Side-chain swaps in a nanobody modelled against a tick BED-type domain-containing protein

The target is a BED-type domain-containing protein from Ixodidae, possibly a single domain of it: MSKLRGYKESYVKFGFANIGGKPQCVLCGEVLALSSMVPTKLTRHLRTNHPSYQDKDIEFFETKKRQLESQKLDNPNKLASSADAIKASYMLSYHVAKQMKPHTICETLLMPCMKDVVGAVIGKEHVKKLDKIPWSNDTVARRIREMASDVQDQALG

The starting nanobody (VHH) has 119 residues: QVQLVESGGGLVQAGGSLRLSCAASGSTFGYPIRGWYRQAPGKQRELVATILSDGRTFYADSVKGRFTISRDNAKNTVYLQMNSLKPEDTAVYYCRHKETGYDYDYEYWGQGTQVTVSS

A model of the two together, with the target as the first chain:
Amino acid sequence: MSKLRGYKESYVKFGFANIGGKPQCVLCGEVLALSSMVPTKLTRHLRTNHPSYQDKDIEFFETKKRQLESQKLDNPNKLASSADAIKASYMLSYHVAKQMKPHTICETLLMPCMKDVVGAVIGKEHVKKLDKIPWSNDTVARRIREMASDVQDQALG
Amino acid sequence: QVQLVESGGGLVQAGGSLRLSCAASGSTFGYPIRGWYRQAPGKQRELVATILSDGRTFYADSVKGRFTISRDNAKNTVYLQMNSLKPEDTAVYYCRHKETGYDYDYEYWGQGTQVTVSS
Repeated sequence: MSKLRGYKESYVKFGFANIGGKPQCVLCGEVLALSSMVPTKLTRHLRTNHPSYQDKDIEFFETKKRQLESQKLDNPNKLASSADAIKASYMLSYHVAKQMKPHTICETLLMPCMKDVVGAVIGKEHVKKLDKIPWSNDTVARRIREMASDVQDQALG
Repeated sequence: QVQLVESGGGLVQAGGSLRLSCAASGSTFGYPIRGWYRQAPGKQRELVATILSDGRTFYADSVKGRFTISRDNAKNTVYLQMNSLKPEDTAVYYCRHKETGYDYDYEYWGQGTQVTVSS
């Protein structure tokens, strides 16, 4: 069990910027888990994914960080595409199935909690975007059945 | 649970072009990042290009301006358009798909497709 870890500005020398409390690689955009916010794991990412950049100085990575920060996000709050909304529905259903929880907790617990969190942390104007995600009890049950059927088919095949 | 199928590799003359495709099958979750890596004989695998779920793209300096990564969300496919190919681009190209959720992190690799650039 690790303690809370914060970004340090010196971590830019390993090729990482801070995004929402998590490390984001300035070379590839990958966001690592919070538990990876330590020099040994940041250096491991650089060594294993970007070996040709291991000897670049801090100024090189600061330039890359500035380039990352200057890139326009097309719509960072966009959950409006039907593909993204469907993917979010499967993500939720997968967790419910993995934890062996009743599918009804999506409507009764998870959606209300996510709406509260999005409203409080990101902004109330973004809460309605969650309404496009198919989270109904029937949809979640169907997603769980589909994932269970897919696993059975793969095991038989 | 995600399978990646690369296609589009082959032999090409220097200065030529190829387009690689990476189709993902199976259920995908989280904020996926998809990208291309390559490995030349006797060298370590290195990043070529990535595309984030929000559309931002990243390129290795050695390919910037020559390669373009793009995606088709309806087909769950990511493309790498490779122009002005050089012999040093010769490598096995791998598609990578990574999903990072709230409390999980899954990484998937394709089997690779050979790109050979002759002088």

The target site includes a stretch of loop from Val26 to Leu32, residues Arg47 to Tyr53, and a helical surface bearing Lys64, Leu68, Gln71 and Lys72. All structures and outcomes here are computer predictions, and none has been measured. Numbering runs sequentially along each chain and follows no antibody scheme. Swaps are always in the nanobody, and each variant is built on and compared with the reference, the best design up to that point. The starting nanobody, which the model cannot place with confidence, is the initial reference.

Variant 1, with leucine in place of Asp54 and tryptophan in place of Phe58, both in CDR2, ranks worse than the reference. It trades a charge for a hydrophobic side chain and enlarges an aromatic ring. Neither design docks reliably, so contacts cannot explain the difference.

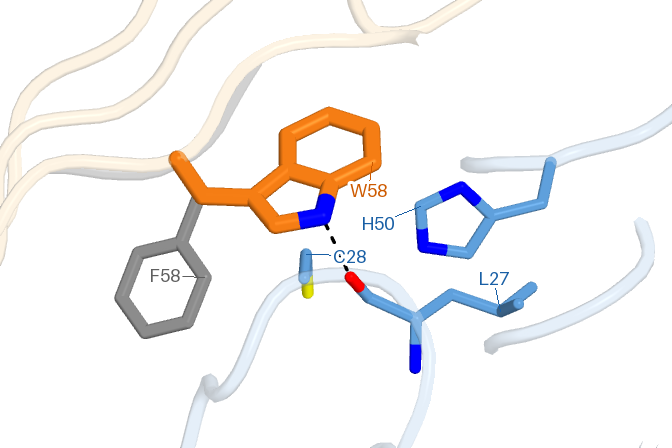
Tryptophan in place of Phe58 with target Leu27, Cys28 and His50, showing the old side chain in gray, the new one in orange and the target's residues in blue. Throughout, dashed lines are the polar contacts of just the one model drawn; a bond that most other predictions lack is treated as absent in the text.

Variant 2 has alanine in place of Pro32 in CDR1 and phenylalanine in place of Tyr104 in CDR3, and scores about level with the reference. Freeing the backbone from proline and removing a hydroxyl leave the placement uncertain, and the swaps are not kept.

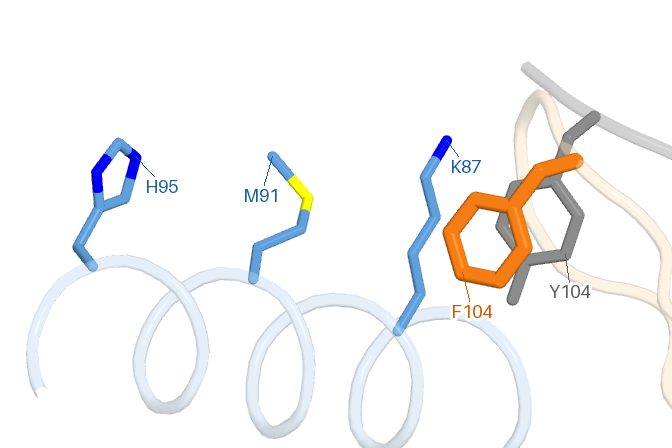
Phenylalanine in place of Tyr104, with target Lys87, Met91 and His95.

In variant 3, tryptophan in place of Phe29 in CDR1 and tyrosine in place of Asp54 are predicted to weaken binding. The added aromatic bulk yields no trustworthy complex in which to look for a cause.

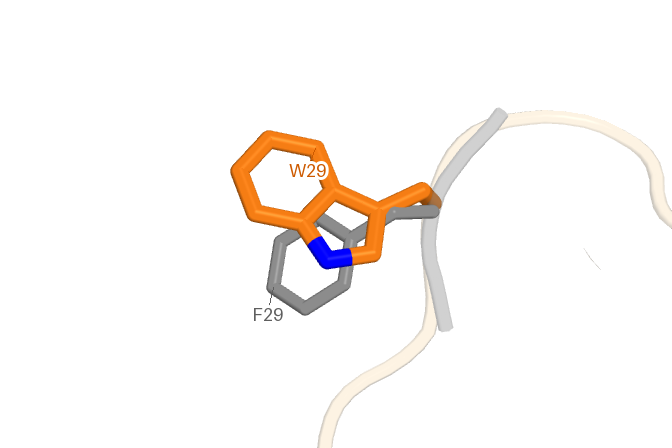
Tryptophan in place of Phe29, with no target residue near enough to draw.

Variant 4 carries glycine in place of Asp54 and, in CDR3, tyrosine in place of Asp103. It scores below the reference and remains without a reliable placement. Hydrophobic, aromatic and minimal replacements for Asp54 have all accompanied a decline, which suggests that aspartate is useful here, although each came with another swap.

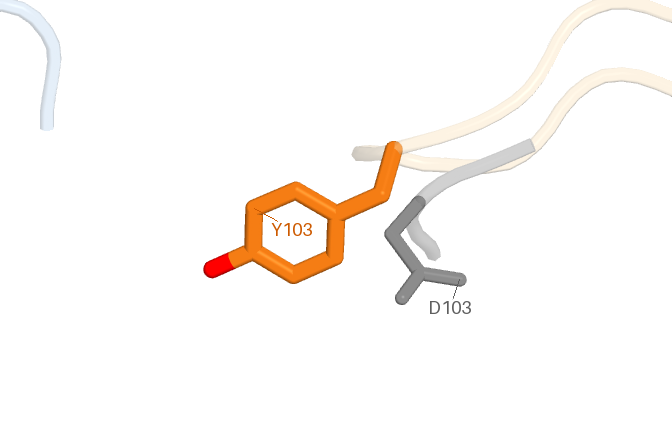
Tyrosine in place of Asp103, with no target residue close enough to show.

Variant 5 combines tyrosine in place of Ile33 in CDR1, leucine in place of Arg56 in CDR2 and serine in place of Gly101 in CDR3. It ranks better and becomes the reference. The nanobody now has a defined position, with Tyr33 against target Glu30 and Leu56 against target Lys72. Ser101 makes a backbone hydrogen bond to target Lys22 and touches target Glu146. Leucine may suit the hydrocarbon stem of a lysine while avoiding the like charge that arginine brings, but the gain belongs to the three swaps together.

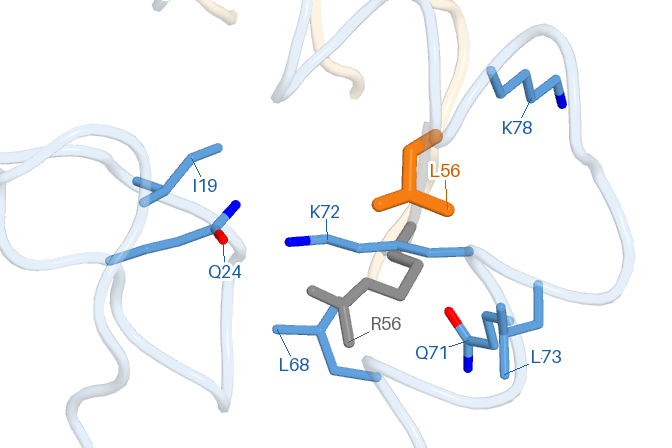
Leucine in place of Arg56, with target residues including Leu68, Gln71 and Lys72.

With tyrosine in place of Gly30 in CDR1 and leucine in place of Ser53 in CDR2, variant 6 scores far below the reference. Neither original residue has a persistent partner on the target, yet the docking becomes unreliable. The larger side chains may disturb the loops, though the contacts do not show this.

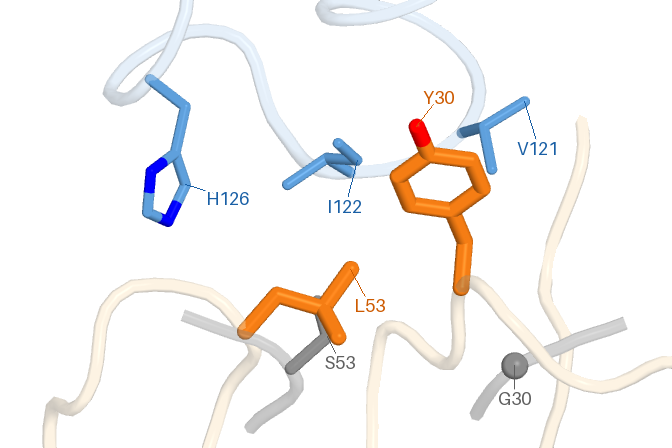
Tyrosine in place of Gly30 and leucine in place of Ser53, with target Val121, Ile122 and His126.

Variant 7 introduces glutamate in place of Gly55 in CDR2, with glutamine in place of Glu99 and asparagine in place of Asp103 in CDR3. The modelled interaction gets much weaker, and no dependable complex remains. In the reference, Gly55 has no lasting target contact, Glu99 forms a salt bridge with target Arg142, and Asp103 lies near the like charge of target Asp150. Losing the salt bridge, or the flexibility of glycine, may outweigh any relief of repulsion.

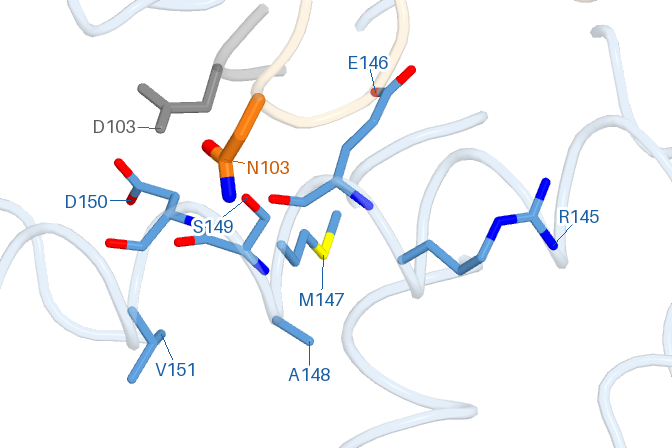
Asparagine in place of Asp103, with target residues Arg145 to Val151.

Variant 8, with threonine in place of Phe58 and arginine in place of Tyr104, ranks far worse. The model can no longer settle on a position for the nanobody. In the reference, Phe58 lies across target Leu27, Cys28, Gly29 and Leu68, whereas Tyr104 only grazes target Ala33, Ser149 and Asp153. A small polar threonine would cover that nonpolar patch poorly, though the arginine may also contribute.

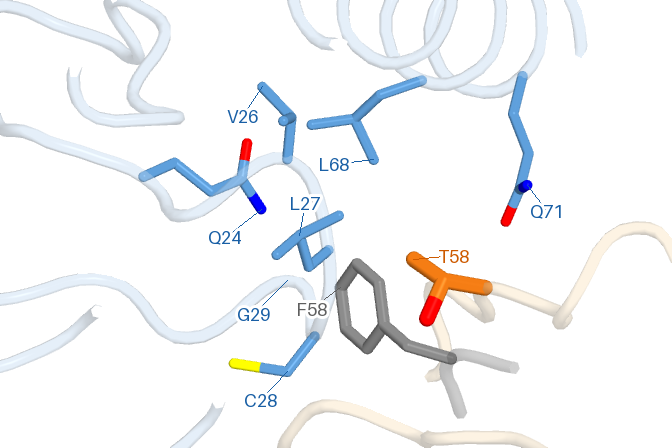
Threonine in place of Phe58, with target Leu27, Cys28, Gly29 and Leu68 among the residues drawn.

In variant 9, tyrosine in place of Ser101 and alanine in place of Tyr104 are predicted to improve binding, and both are carried forward. Tyr101 rests against target Tyr94, replacing the serine's contacts, while Ala104 has no regular partner. As the nanobody repositions, its framework Glu46 meets target Pro51, its Asp61 loses a hydrogen bond to target Tyr53, and its Thr100 leaves target Val31. The aromatic pairing may help, but so may the new overall fit.

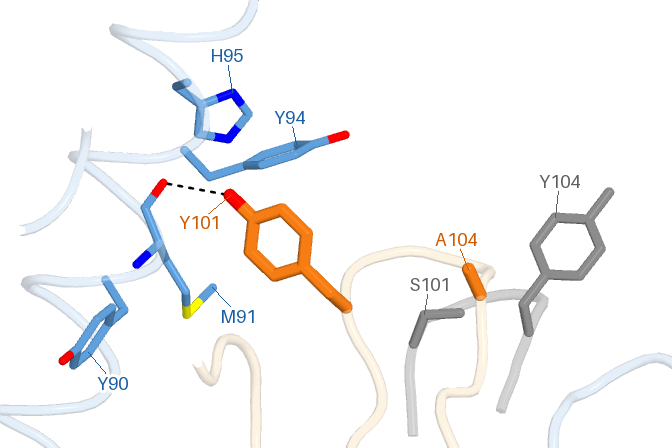
Tyrosine in place of Ser101 and alanine in place of Tyr104, with target Tyr90, Met91, Tyr94 and His95.

Variant 10 has valine in place of Tyr31 in CDR1, phenylalanine in place of Tyr33 and leucine in place of Phe58. It scores far below the reference. Val31 gives up the tyrosine's contact with target Lys87, while Phe33 keeps target Cys28 and Glu30 and adds Gly29. Leu58 reaches only target Leu68, letting go of Leu27 to Gly29. The nanobody moves, and its framework Tyr37 and Leu47 lose target Asn49 as Glu46 loses target Pro51. Hydrophobicity alone may be insufficient at position 58, though the swaps cannot be separated.

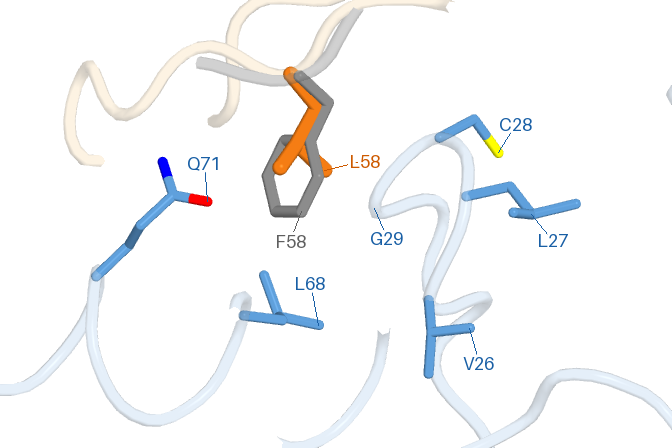
Leucine in place of Phe58, with target residues including Leu27, Cys28, Gly29 and Leu68.

Tyrosine in place of Gly30 and arginine in place of Leu56, in variant 11, are predicted to impair binding greatly. In the altered arrangement, Tyr30 lacks even the glycine's light contact with target Lys87. Leu56 lies against target Gln71 and Asn75, whereas Arg56 meets Gln71, Lys72 and Leu73. Setting a positive charge beside that lysine could be part of the cost.

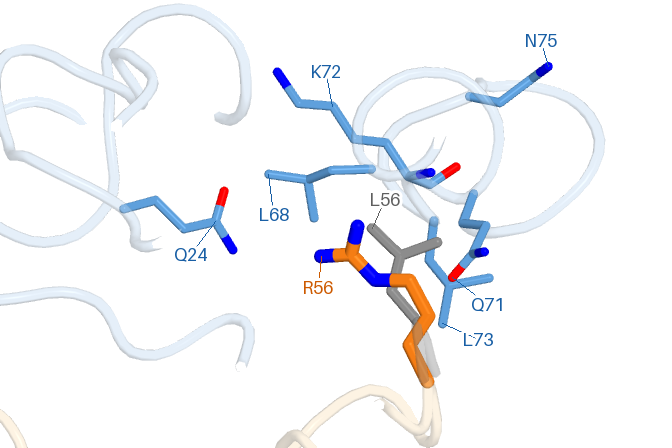
Arginine in place of Leu56, with target Gln71, Lys72, Leu73 and Asn75 among its neighbours.

Variant 12 brings asparagine in place of Gly30, arginine in place of Tyr33 and aspartate in place of Leu56, and ranks far worse. It has no credible docked position. It gives up the tyrosine ring that lies on target Cys28 and Glu30, and the leucine beside target Gln71 and Asn75. Although the new charges are opposite to those of target Glu30 and Lys72, they do not appear to substitute for this packing.

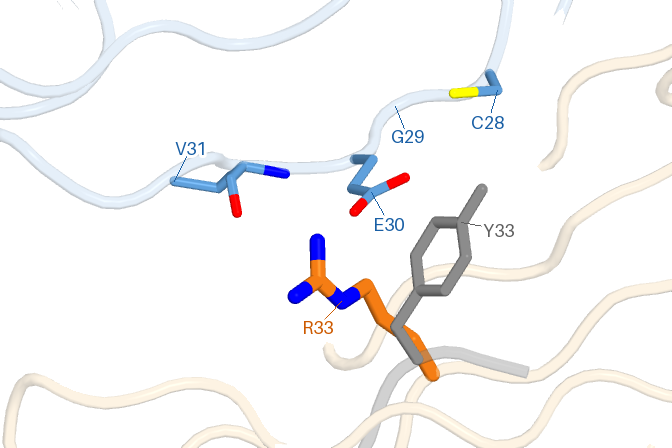
Arginine in place of Tyr33, with target Cys28, Gly29, Glu30 and Val31.

For variant 13, with arginine in place of Leu56 and glycine in place of Tyr101, the modelled interaction gets much weaker. Arg56 keeps target Gln71 but exchanges Asn75 for Leu73, and Gly101 loses target Tyr94. The nanobody's Asp54 picks up target Leu79, but the displaced framework loses its contacts from Glu46 to target Pro51, Leu47 to target Asn49 and Asp61 to target Tyr53. The damage thus seems to spread well beyond the swapped residues.

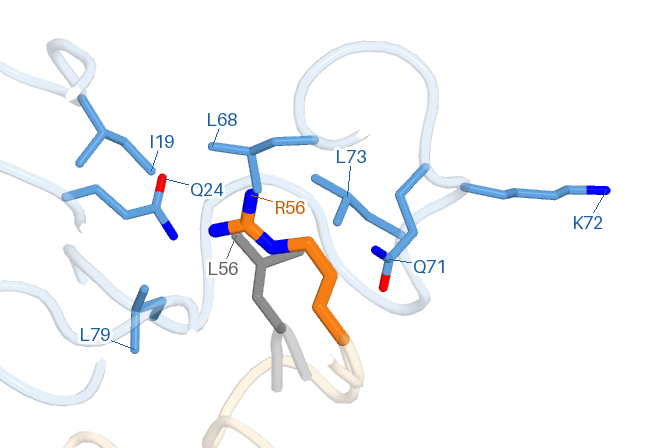
Arginine in place of Leu56, with target residues including Gln71, Lys72, Leu73 and Leu79.

Variant 14 places two swaps in CDR2, leucine in place of Ser53 and isoleucine in place of Thr57, and scores below the reference. Ser53 brushes target Leu79, Ala80 and Ala83, but the larger leucine finds no stable contact. Ile57, like the threonine, only skims target Gln71. The nanobody resettles so that Phe58 gains target Val26 while Leu56 loses target Asn75, an exchange that does not clearly explain the decline.

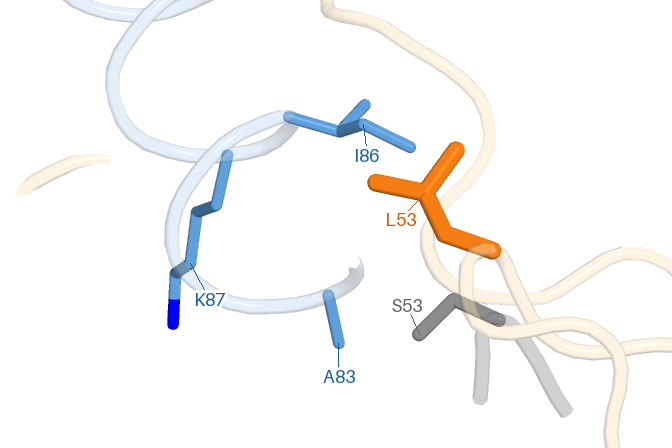
Leucine in place of Ser53, with target Ala83, Ile86 and Lys87.

Variant 15 has asparagine in place of Thr28 in CDR1, methionine in place of Leu52 in CDR2 and phenylalanine in place of Lys98 in CDR3. It ranks far worse and cannot be placed reliably. In the reference, Thr28 just reaches target Tyr90 and Leu52 sits on target Gly29. Lys98 forms a salt bridge with target Glu30 and a hydrogen bond to the backbone of target Val31. Phenylalanine's side chain can supply neither, making it the likeliest cause, though an unproven one.

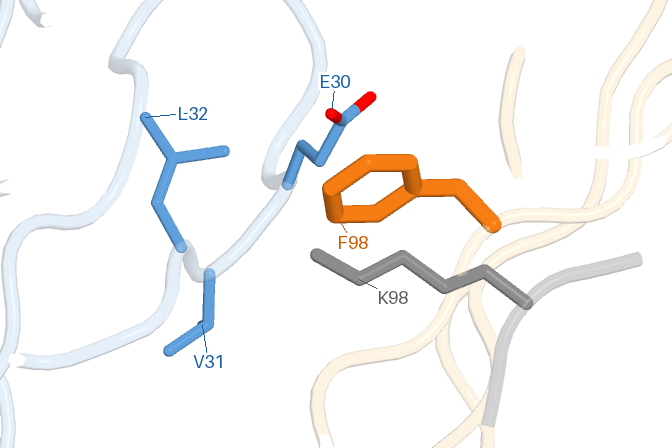
Phenylalanine in place of Lys98, with target Glu30, Val31 and Leu32.

In variant 16, isoleucine in place of Thr57 and aspartate in place of Ala104 are predicted to strengthen binding, and this design becomes the reference. Position 57 still only skims target Gln71, and position 104 still has no consistent partner, so direct contacts do not explain the gain. The nanobody adjusts its position, and its Asp61 recovers the hydrogen bond to target Tyr53. Since Ile57 also appears in the poorer variant 14, its effect may depend on the accompanying swap.

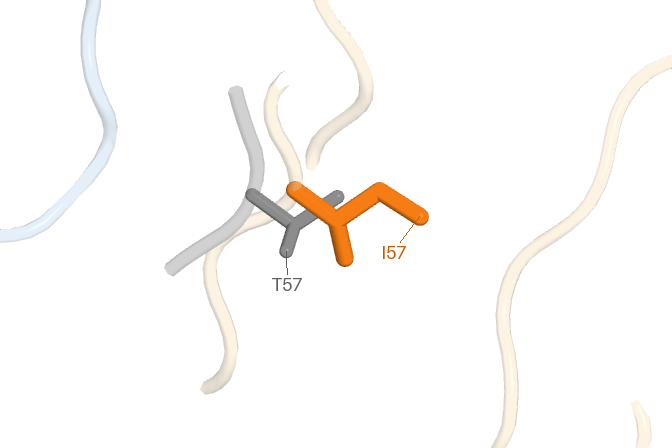
Isoleucine in place of Thr57, with no target residue within drawing range.

Variant 17 applies tyrosine in place of Gly30 and arginine in place of Leu56 to this reference, and scores below it. Tyr30 makes glancing contact with target Ala83, Lys87 and Tyr90, where the glycine has no lasting partner. Leu56 spans target Gln71, Lys72 and Asn75, but Arg56 retains only Gln71. With the accompanying movement, the nanobody's Thr100 reaches target Ala33 and its Asp54 loses a backbone hydrogen bond to target Asn75. The looser fit of CDR2 plausibly outweighs the additions.

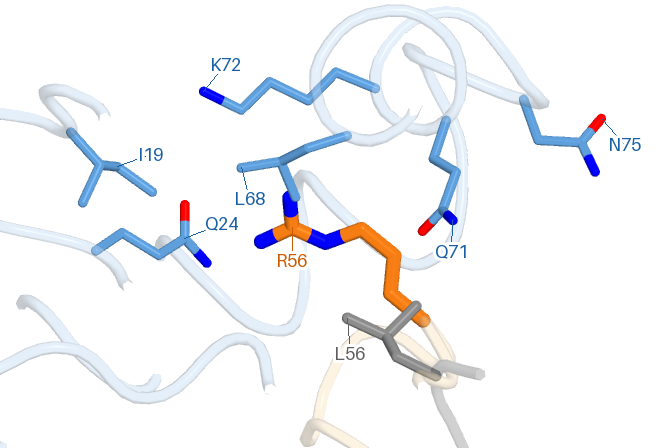
Arginine in place of Leu56, with target Gln71, Lys72 and Asn75 among the residues shown.

Variant 18, with leucine in place of Ser53, arginine in place of Leu56 and glycine in place of Tyr101, ranks far worse. Position 53 has no firm contact before or after. Tyr101 likewise has none in this reference, and Gly101 merely brushes target Ala33. Arg56 abandons target Gln71, Lys72 and Asn75 for Leu73. The repositioned nanobody's Thr100 gains target Val31 and Ala33, but Glu46, Asp54 and Asp61 lose contacts with target Pro51, Asn75 and Tyr53, respectively. CDR2 and the framework again appear to loosen together.

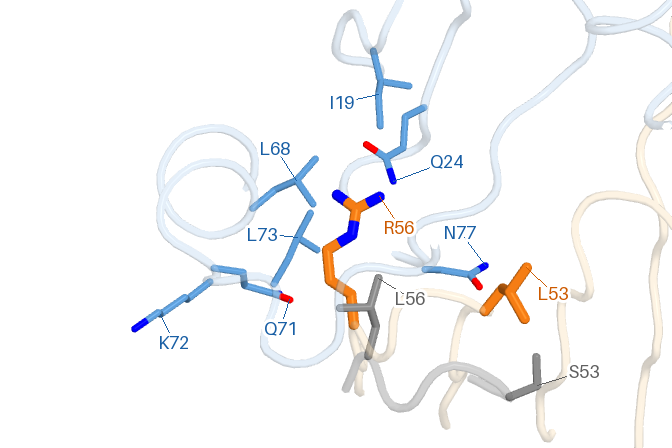
Arginine in place of Leu56 and leucine in place of Ser53, with target residues including Gln71, Lys72, Leu73 and Asn77.

The best design overall is variant 16, whose sequence is: QVQLVESGGGLVQAGGSLRLSCAASGSTFGYPYRGWYRQAPGKQRELVATILSDGLIFYADSVKGRFTISRDNAKNTVYLQMNSLKPEDTAVYYCRHKETYYDDDYEYWGQGTQVTVSS

Its changes from the start are Tyr33, Leu56, Ile57, Tyr101 and Asp104. It ranks far better than the starting nanobody, and its predicted interface is moderately confident.

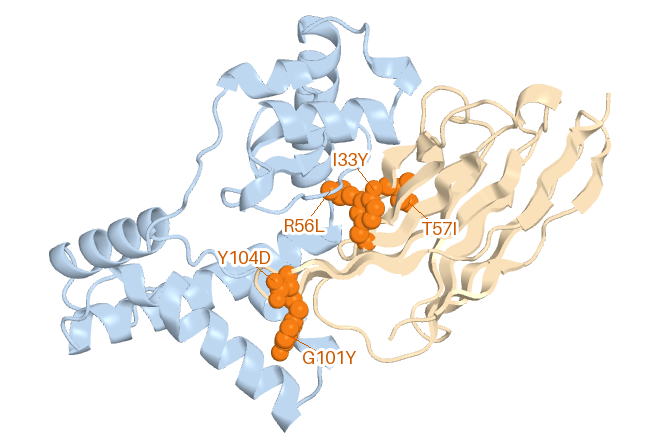
The whole final complex, with the target in pale blue, the nanobody in pale orange and the side chains that differ from the start as orange spheres.

The predictions favor a binder that covers the target's Val26 to Val31 loop with aromatic rings and matches its charge. Nanobody Phe58 spans target Val26 to Gly29 and Leu68, and Tyr33 lies on target Cys28 and Glu30. Beside them, Thr50 hydrogen-bonds to the backbone of target Cys28 and Leu52 covers target Gly29. Positive side chains at nanobody Arg96 and Lys98 pair with target Glu30, and Lys98 also bonds to the backbone of target Val31. Toward target Gln71, Lys72 and Asn75, the preference is for an uncharged, hydrophobic Leu56, with Asp54 making a backbone hydrogen bond to Asn75.

The framework carries much of the remaining interface. Its Tyr37 meets target Asn49, and Gln44 and Glu46 meet target Pro51. Leu47 lies against target Cys28 and His50 and shares a backbone hydrogen bond with Asn49, while Asp61 hydrogen-bonds to target Tyr53 and pairs with target Lys64. Ile57, Tyr101 and Asp104 make little or no direct contact, so their roles are unclear.

The predictions disfavor variants that put a charge at nanobody position 56, replace Phe58, Asp54 or Lys98, enlarge Gly30 or Ser53, or reduce Tyr101 to glycine. Because no swap is tested alone, these preferences are inferences from combinations, and whether any of these designs binds in reality is unknown.